A tryptophan on one strand of the target, mRNA interferase, marks the site addressed here, along with several aliphatic side chains and a few charged ones. The binder is a nanobody of 124 residues.

Target sequence: MVKQYQIYWVILDPTLGSEINKIRPCVVISPNESNQFLNTVLIAPITSKIRNFPMRLGVVLENKSGQICFDQIRCIDKMRLKAKIAALSINDIESVKNILKEYLVN

Starting nanobody: QVQLQESGGGLVQPGGSLRLSCAASGFTSRSAAMSWVRQAPGEGREWVSGILWFADETDYADSVKGRFTIARDNVKNTLYLLMDSLKSDDTAVYYCAKTNLLFSDNPWGNPDSWGQGTQVTVSS

A model of the two together, with the target as the first chain:
């Protein structure tokens, strides 16, 4: 079962040619209650392009630095989740919760 | 230390078939893409086909679509290229290559590991 705060390889947007060219690491942000029930999940992609935005959170994957992009939250079909990479640490989860509260309440 | 070893090349007549294998050792990445790349005499390298190791998603160059099939065996850590309806234009050294996809926009570009290659010759 796909769980909140897990990081997956996700194939995004097939409309620009080969689907493989749009594969990105993404963190699942939807709650487990909906993850268990729905065919879709909410995700935020992770990028290596570091920007000084308040809506972005630094993360380290396989010893490489990146940022979770909460300004790019998307709803996707679970079929686009290809493989689990990792799960967020407890400290990263707390930081995510704080950013999501601030961003969504605006 | 990833090591890639190709085999299965040889001499074949036009219209014939071959199966190439690439044995991978030291290969543990959940973020890997694997490719077949070929180089004809006097030519640059041409990407032939690729597979996302973790997702079994495949892609092919237009010149080989419908004739070649890429496959993998996770138990044996082996990549395959099944080549059918071979033509003289398919004559080349075929290389197995590995790319780390993490934070990459091009799953086939900038391989970090290469095999030594296996010769495929298509002639009557």
């Amino acid at each position: 079962m796909v769980k909140q705060y897990q990081i997956y390889w996700v194939i995004l947007d097939p409309t620009l040619g080969s689907e493989i060219n749009k594969i990105r690491p993404c963190v699942v942000i939807s709650p487990n209650e909906s993850n268990q029930f729905l065919n879709t999940v909410l995700i935020a992609p992770i990028t290596s392009k570091i920007r000084n935005f308040p809506m972005r959170l630094g993360v380290v994957l396989e010893n490489k630095s990146g940022q979770i992009c909460f300004d790019q939250i998307r709803c996707i079909d679970k079929m686009r989740l290809k493989a689990k990479i990792a799960a967020l640490s407890i400290n990263d989860i707390e930081s995510v919760k704080n950013i999501l509260k601030e961003y969504l309440v605006n | 230390q990833v090591q890639l070893q190709e085999s299965g090349g040889g001499l074949v007549q036009p219209g014939g078939s071959l199966r190439l294998s690439c044995a991978a050792s030291g290969f543990t990445s959940r973020s890997a893409a694997m490719s077949w790349v070929r180089q004809a005499p006097g030519e640059g390298r041409e990407w032939v086909s690729g597979i996302l190791w973790f997702a079994d998603e495949t892609d092919y160059a237009d010149s080989v679509k419908g004739r070649f099939t890429i496959a993998r065996d996770n138990v044996k850590n082996t990549l395959y290229l099944l080549m059918d309806s071979l033509k003289s234009d398919d004559t080349a050294v075929y290389y197995c290559a590995k790319t780390n996809l993490l934070f990459s926009d091009n799953p086939w570009g900038n391989p970090d590991s290469w095999g030594q290659g296996t010769q495929v010759t298509v002639s009557s």

All structures here are computed, so every effect on binding is a prediction rather than a measurement. Residues are numbered sequentially along each chain, not by an antibody scheme.

At the start, the nanobody's Ser31, Phe54, Leu101 and Leu102 all lie against that tryptophan, Trp9. Its Phe103 occupies a patch that includes target Pro25, Ile46 and Gly66, while its Leu52, Glu57, Pro107 and Trp108 gather around Ile20 on a target loop.

## Variant 1: Pro107→Tyr

Pro107→Tyr in CDR3 leaves predicted affinity essentially unchanged. Proline touches target Ile20 and Asn21, whereas tyrosine touches Ile20 and Ile23 and hydrogen-bonds to the Ile23 backbone. Elsewhere, binder Leu52 loses target Ile20 and binder Phe103 loses target Ser65, which may offset the gain. The starting design remains the current lead.

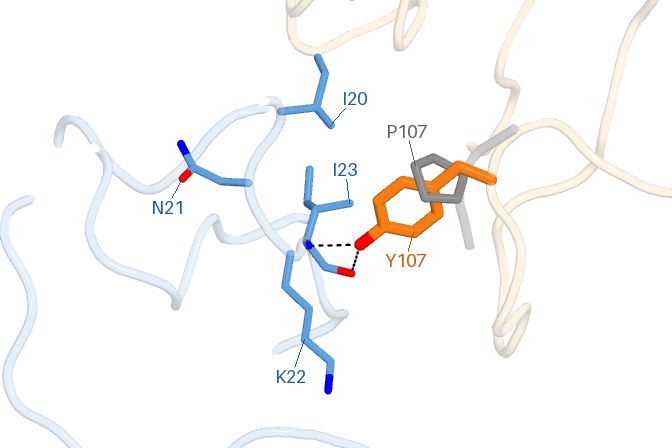
Pro107→Tyr, with the old side chain in gray, the new one in orange, and target Ile20, Asn21, Lys22 and Ile23 in blue. Throughout, dashed lines are the polar contacts of just the one model drawn; only those that persist from model to model count as bonds in the text.

## Variant 2: Leu102→Ile

With Leu102→Ile in CDR3, the nanobody is predicted to bind far better. Isoleucine keeps leucine's contacts with target Trp9, Leu61, Glu62 and Lys64, reaches Ile85, and forms a hydrogen bond from its own backbone to Lys64. Branching closer to the main chain probably suits this largely hydrophobic spot and may steady the loop.

Binder Phe103 also gains target Leu61, although binder Ser31 loses its hydrogen bond to target Glu62 and binder Pro107 slips off the target loop. This variant becomes the current lead.

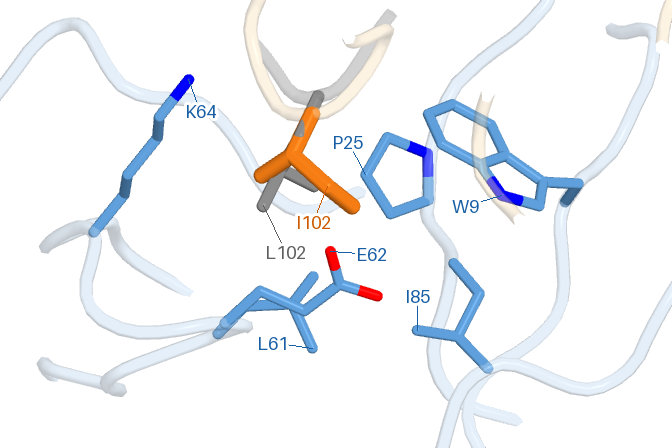
Leu102→Ile among target Trp9, Leu61, Glu62, Lys64 and Ile85.

## Variant 3: Asp59→Asn

The CDR2 mutation Asp59→Asn is computed to be unfavorable. Aspartate only grazes target Ser18, while asparagine makes hydrogen bonds to it, including to its backbone. However, binder Phe103 loses target Pro25 and binder Trp108 loses target Ile20. The new polar bonds may not repay that lost hydrophobic packing, and Asp59 stays.

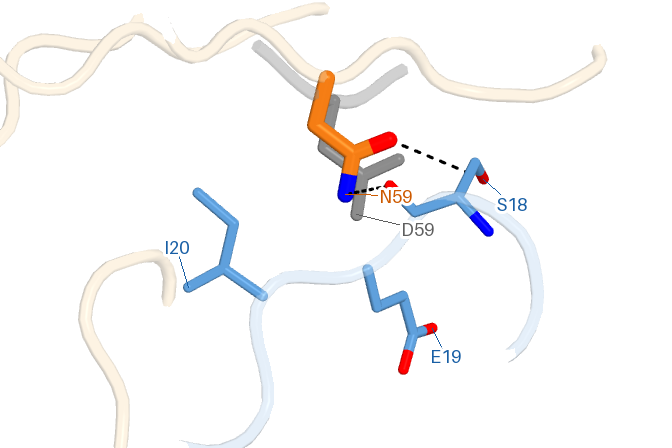
Asp59→Asn beside target Ser18, Glu19 and Ile20.

## Variant 4: Ser31→Asn

Ser31→Asn in CDR1 increases predicted affinity. In the current lead, serine rests on target Trp9 and hydrogen-bonds to it. Asparagine does both and adds packing and a hydrogen bond with target Glu62, plausibly because its amide is just long enough to bridge the two. Binder Phe54 loses a contact with target Lys82, but the mutation is carried forward.

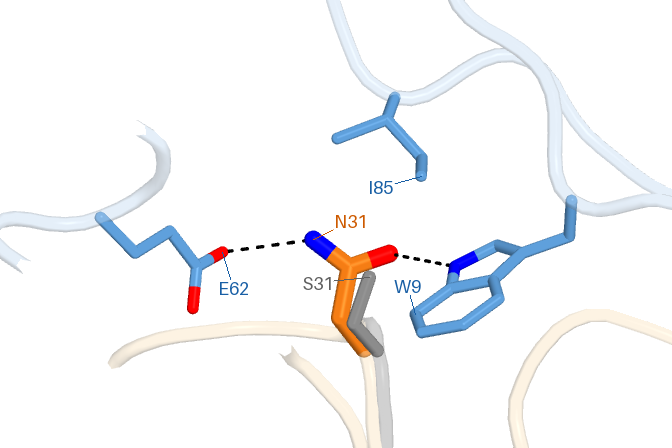
Ser31→Asn with target Trp9, Glu62 and Ile85.

## Variant 5: Glu57→Asn

Glu57→Asn in CDR2 is computed to be roughly neutral. Glutamate lies against target Ile11, Ile20 and Lys82 and forms a salt bridge with the lysine; asparagine retains only Ile20. Binder Asn31 meanwhile shifts its packing from target Glu62 to Ile85. The salt bridge seems to contribute little overall, as is common when water competes for the charges. The current lead is unchanged.

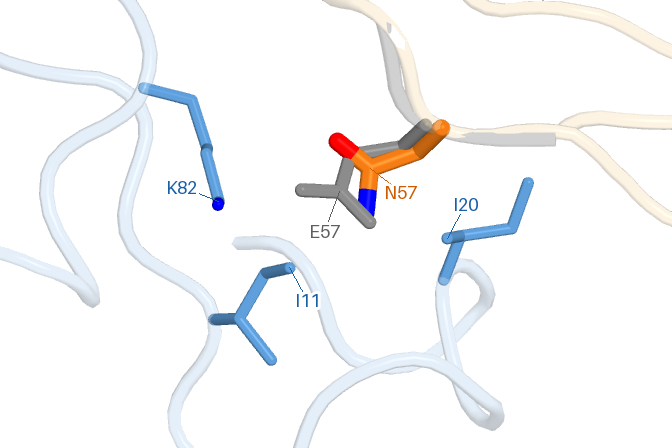
Glu57→Asn near target Ile11, Ile20 and Lys82.

## Variant 6: Glu57→Arg

With Glu57→Arg at the same position, predicted affinity decreases sharply. Glutamate's packing and salt bridge disappear, and a positive charge now sits close to target Lys82. Since neutral asparagine is tolerated, repulsion or arginine's bulk is a likelier cause than the missing salt bridge. The mutation is dropped.

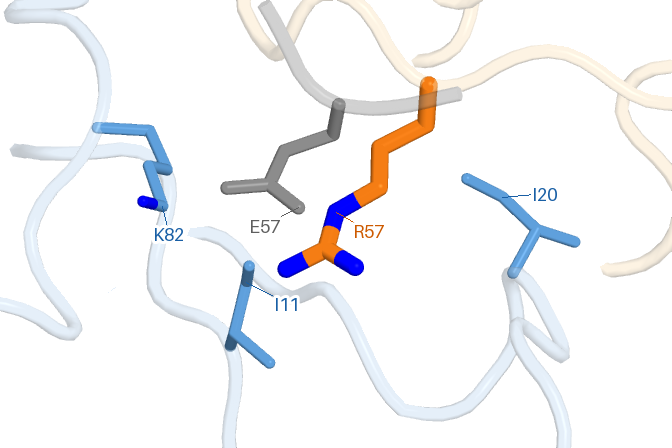
Glu57→Arg with target Ile11, Ile20 and Lys82.

## Variant 7: Asn31→Gln

The CDR1 variant Asn31→Gln is predicted to bind much worse. Glutamine keeps the hydrogen bond to target Trp9 and touches Trp9, Glu62 and now Ile85, but it no longer hydrogen-bonds to Glu62. An extra methylene apparently carries the amide past the point where it can serve both partners. Asn31 is retained.

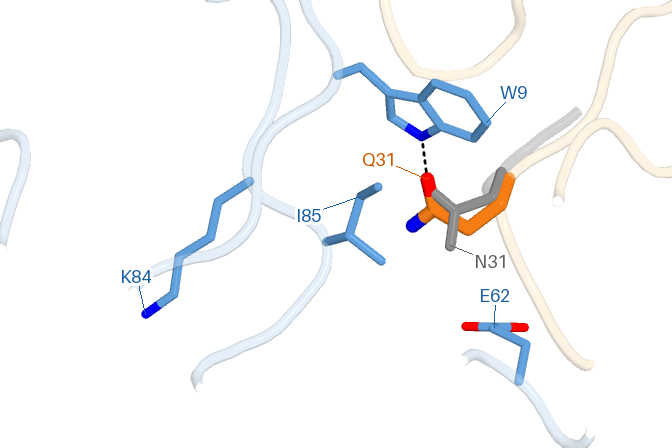
Asn31→Gln beside target Trp9, Glu62, Lys84 and Ile85.

## Variant 8: Thr58→Asn

Thr58→Asn in CDR2 makes no appreciable difference to predicted affinity. Threonine just brushes target Ile20, and asparagine finds no lasting partner, so there is little to lose or gain. The current lead keeps Thr58.

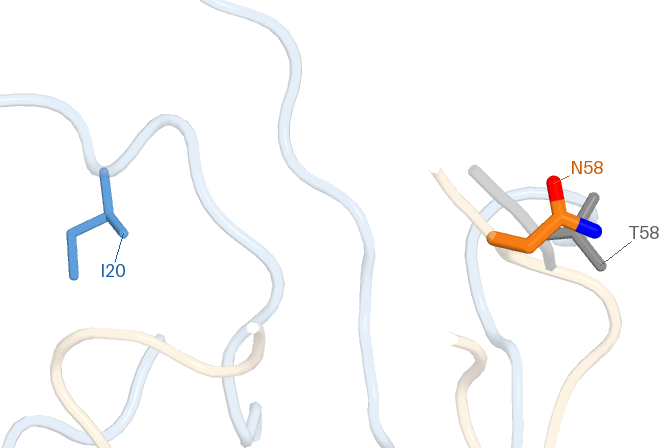
Thr58→Asn and target Ile20.

## Variant 9: Arg30→Lys + Glu57→Asn + Asn100→Ser + Pro107→Leu

The combination Arg30→Lys + Glu57→Asn + Asn100→Ser + Pro107→Leu, spanning all three CDRs, is computed to be favorable. Lys30 lightly touches target Lys84, where arginine has no stable contact. Asn57 again gives up target Ile11 and Lys82 while keeping Ile20. Ser100 loses asparagine's faint contact with target Lys64, and Leu107 leans on target Ile20 alone, where proline can also reach Asn21. Binder Asn31 stops packing against target Glu62 but keeps the hydrogen bond.

These contacts do not explain the gain, and no single mutation can take the credit. All four pass into the current lead.

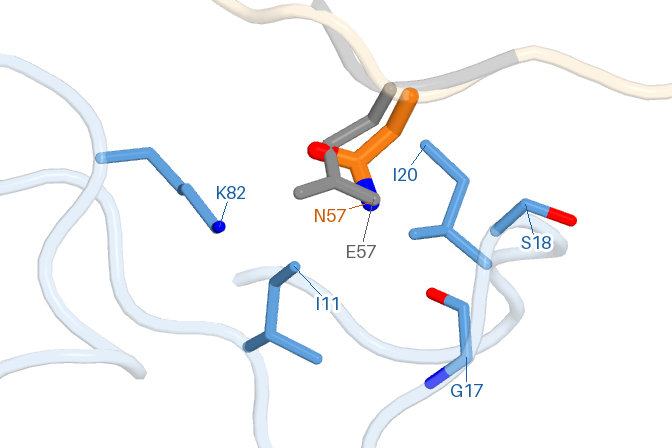
Glu57→Asn with target Ile11, Gly17, Ser18, Ile20 and Lys82.

## Variant 10: Ile102→Tyr

Ile102→Tyr in CDR3 is computed to be strongly unfavorable. Tyrosine still touches target Leu61, Glu62 and Lys64 and adds a hydrogen bond to Glu62, but it loses Trp9, Ile85 and the backbone hydrogen bond to Lys64. The large, flat ring probably cannot settle where the compact isoleucine does. Ile102 stays.

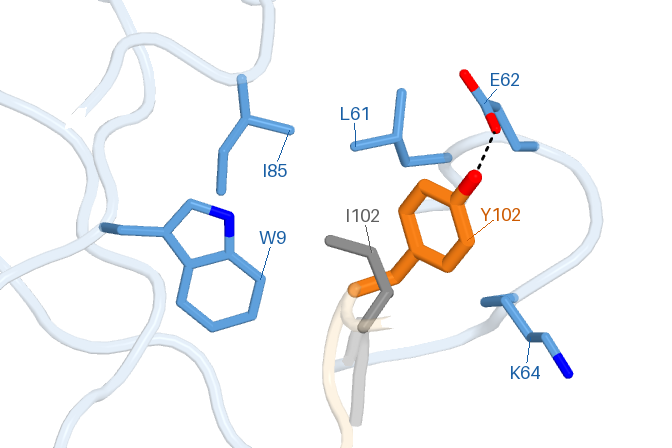
Ile102→Tyr among target Trp9, Leu61, Glu62, Lys64 and Ile85.

## Variant 11: Phe54→Val

After Phe54→Val in CDR2, predicted affinity decreases steeply. Phenylalanine sits against target Trp9, Ile23 and Ala83, a nonpolar surface that valine may be too small to span. The variant cannot be placed reliably on the target, so this inference rests on the old contacts alone. Phe54 is kept.

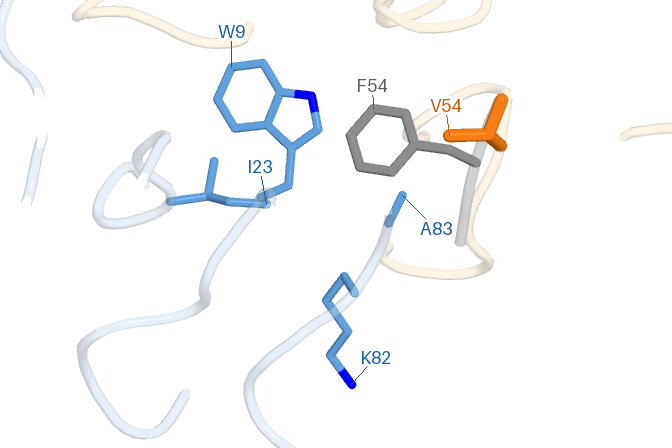
Phe54→Val with target Trp9, Ile23, Lys82 and Ala83.

## Variant 12: Ser29→Gly + Asn31→Thr + Asp59→Asn + Ile102→Val

Carrying Ser29→Gly + Asn31→Thr + Asp59→Asn + Ile102→Val, the nanobody is predicted to bind far worse. In CDR1, Gly29 loses serine's hydrogen bond to target Glu62, and Thr31 keeps its bond to Glu62 but not to Trp9, while trading packing on Ile85 for Glu62. In CDR2, Asn59 stays against target Glu19 and removes a close pairing of negative charges. In CDR3, Val102 loses target Ile85 but holds isoleucine's other contacts.

Binder Lys30 gains a backbone hydrogen bond to target Trp9, and binder Leu107 gains target Asn21. The losses presumably outweigh these gains, though this variant cannot apportion the blame. None of the four is adopted.

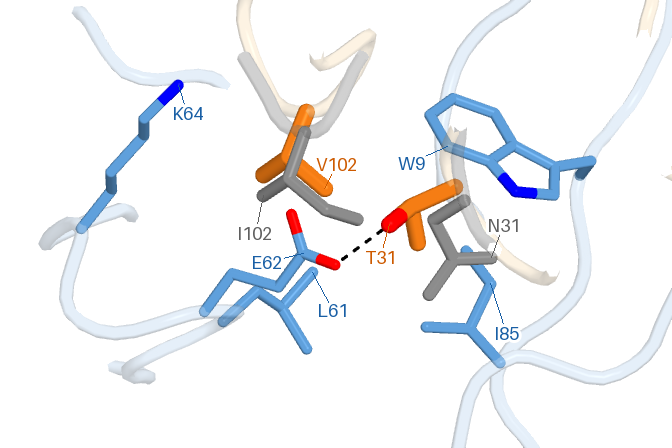
Ile102→Val + Asn31→Thr with target Trp9, Leu61, Glu62, Lys64 and Ile85.

## Variant 13: Asn31→Met

Asn31→Met in CDR1 greatly decreases predicted affinity. Asparagine hydrogen-bonds to target Trp9 and Glu62 and lies against Trp9 and Ile85. The methionine complex is too uncertain for its contacts to be read, but a longer side chain with no hydrogen-bond donor is unlikely to reproduce that bridge. The current lead stands.

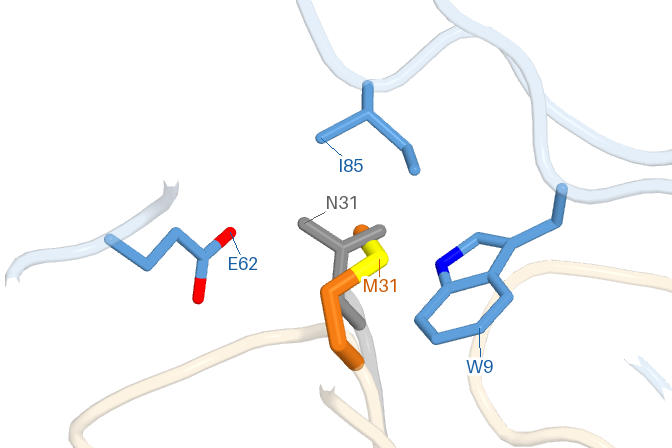
Asn31→Met near target Trp9, Glu62 and Ile85.

## Variant 14: Phe103→Trp

Phe103→Trp in CDR3 is computed to be highly unfavorable. Both rings contact target Ile46, Thr47, Ser48, Leu61, Lys64, Ser65 and Gly66. Tryptophan exchanges target Pro25 for Val59 and adds hydrogen bonds from its own backbone to Ser48 and from its side chain to the Lys64 backbone. Next door, however, binder Ile102 loses its backbone hydrogen bond to target Lys64. The larger ring may displace the loop at a cost its new bonds cannot cover, and Phe103 remains.

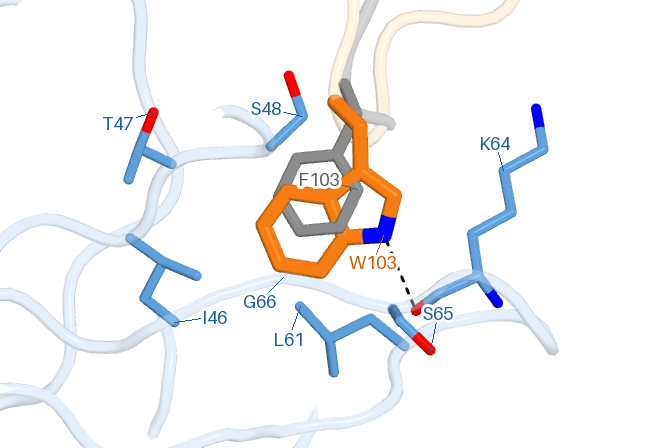
Phe103→Trp among target Ile46, Thr47, Ser48, Leu61, Lys64, Ser65 and Gly66.

## Variant 15: Leu107→Ile

The CDR3 variant Leu107→Ile is predicted to bind about as well as the current lead. Either isomer rests on target Ile20 alone. Unlike position 102, which meets several target residues at once, this position seems indifferent to where the side chain branches. Leu107 is left in place.

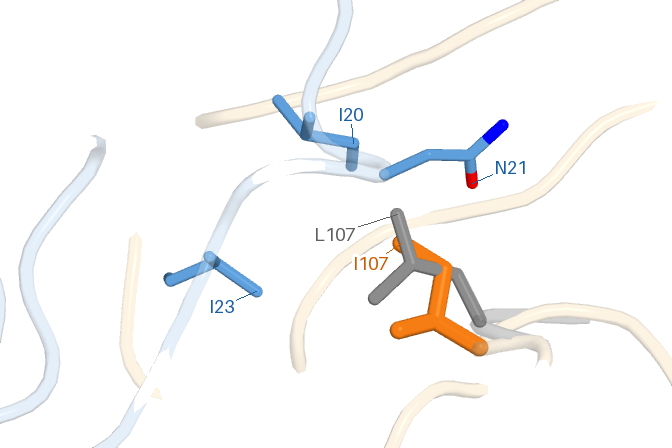
Leu107→Ile beside target Ile20, Asn21 and Ile23.

## Variant 16: Phe54→Tyr

With Phe54→Tyr in CDR2, the design is predicted to bind much worse. No dependable model of the complex emerges to compare with phenylalanine's packing on target Trp9, Ile23 and Ala83. The added hydroxyl may crowd that surface or be buried without a partner. Together with the valine result, this suggests a need for both the size and the nonpolar character of Phe54, which stays.

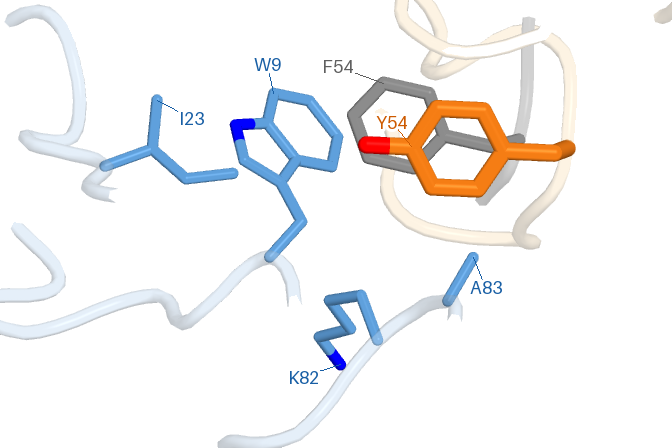
Phe54→Tyr with target Trp9, Ile23, Lys82 and Ala83.

## Variant 17: Ile102→Val

Ile102→Val, made on its own in CDR3, decreases predicted affinity by a large margin. Valine retains target Leu61, Glu62 and Lys64 but loses Trp9, Ile85 and the backbone hydrogen bond to Lys64. This mutation could therefore account for much of the decline in variant 12, although the other three there need not be harmless. Leucine, tyrosine and valine all miss target Ile85, which suggests that isoleucine's particular reach and shape matter. The mutation is not kept.

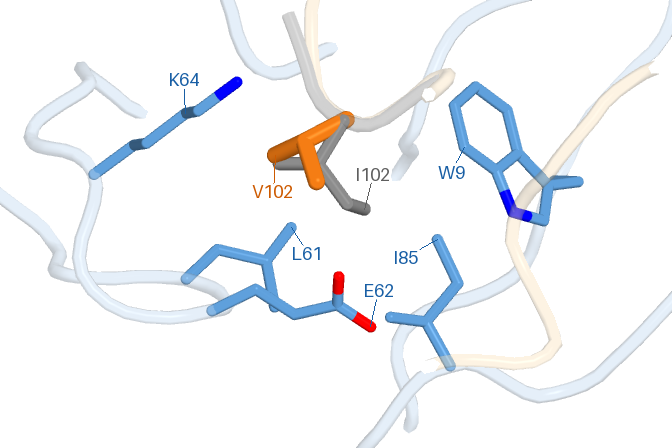
Ile102→Val among target Trp9, Leu61, Glu62, Lys64 and Ile85.

## The final design

The best design is variant 9, which carries Arg30→Lys + Ser31→Asn + Glu57→Asn + Asn100→Ser + Leu102→Ile + Pro107→Leu relative to the start. It is predicted to bind far better than the starting nanobody, and its interface is modeled with moderate confidence.

Final sequence: QVQLQESGGGLVQPGGSLRLSCAASGFTSKNAAMSWVRQAPGEGREWVSGILWFADNTDYADSVKGRFTIARDNVKNTLYLLMDSLKSDDTAVYYCAKTSLIFSDNLWGNPDSWGQGTQVTVSS

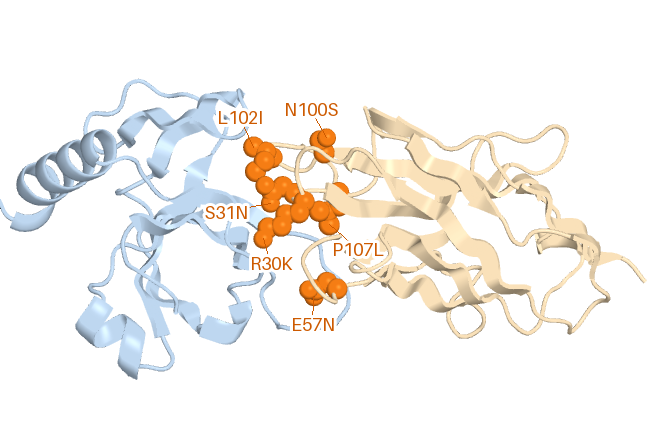
The whole final complex, with the target in pale blue, the binder in pale orange, and side chains that differ from the start as orange spheres.

## What this target wants

The predictions favor a closely fitted set of side chains on and near target Trp9. At binder position 102 they favor isoleucine, which reaches target Trp9 and Ile85 while its backbone bonds to Lys64. At binder positions 54 and 103 they favor phenylalanine, the first against target Trp9, Ile23 and Ala83 and the second in the patch around Pro25, Ile46 and Leu61. Binder position 31 does best with the short amide of asparagine, bridging target Trp9 and Glu62.

The region around target Ile20 appears more forgiving. Binder position 107 accommodates several nonpolar or aromatic side chains, 58 accepts threonine or asparagine, and 57 accepts glutamate or asparagine.

The predictions argue against arginine at binder position 57, near target Lys82, and against Asp59→Asn as a lone mutation. They also disfavor longer side chains at 31, valine or tyrosine at 54 and 102, and tryptophan at 103. At those four binder positions even a conservative change can be costly, and new hydrogen bonds are a poor trade when they disturb the existing fit.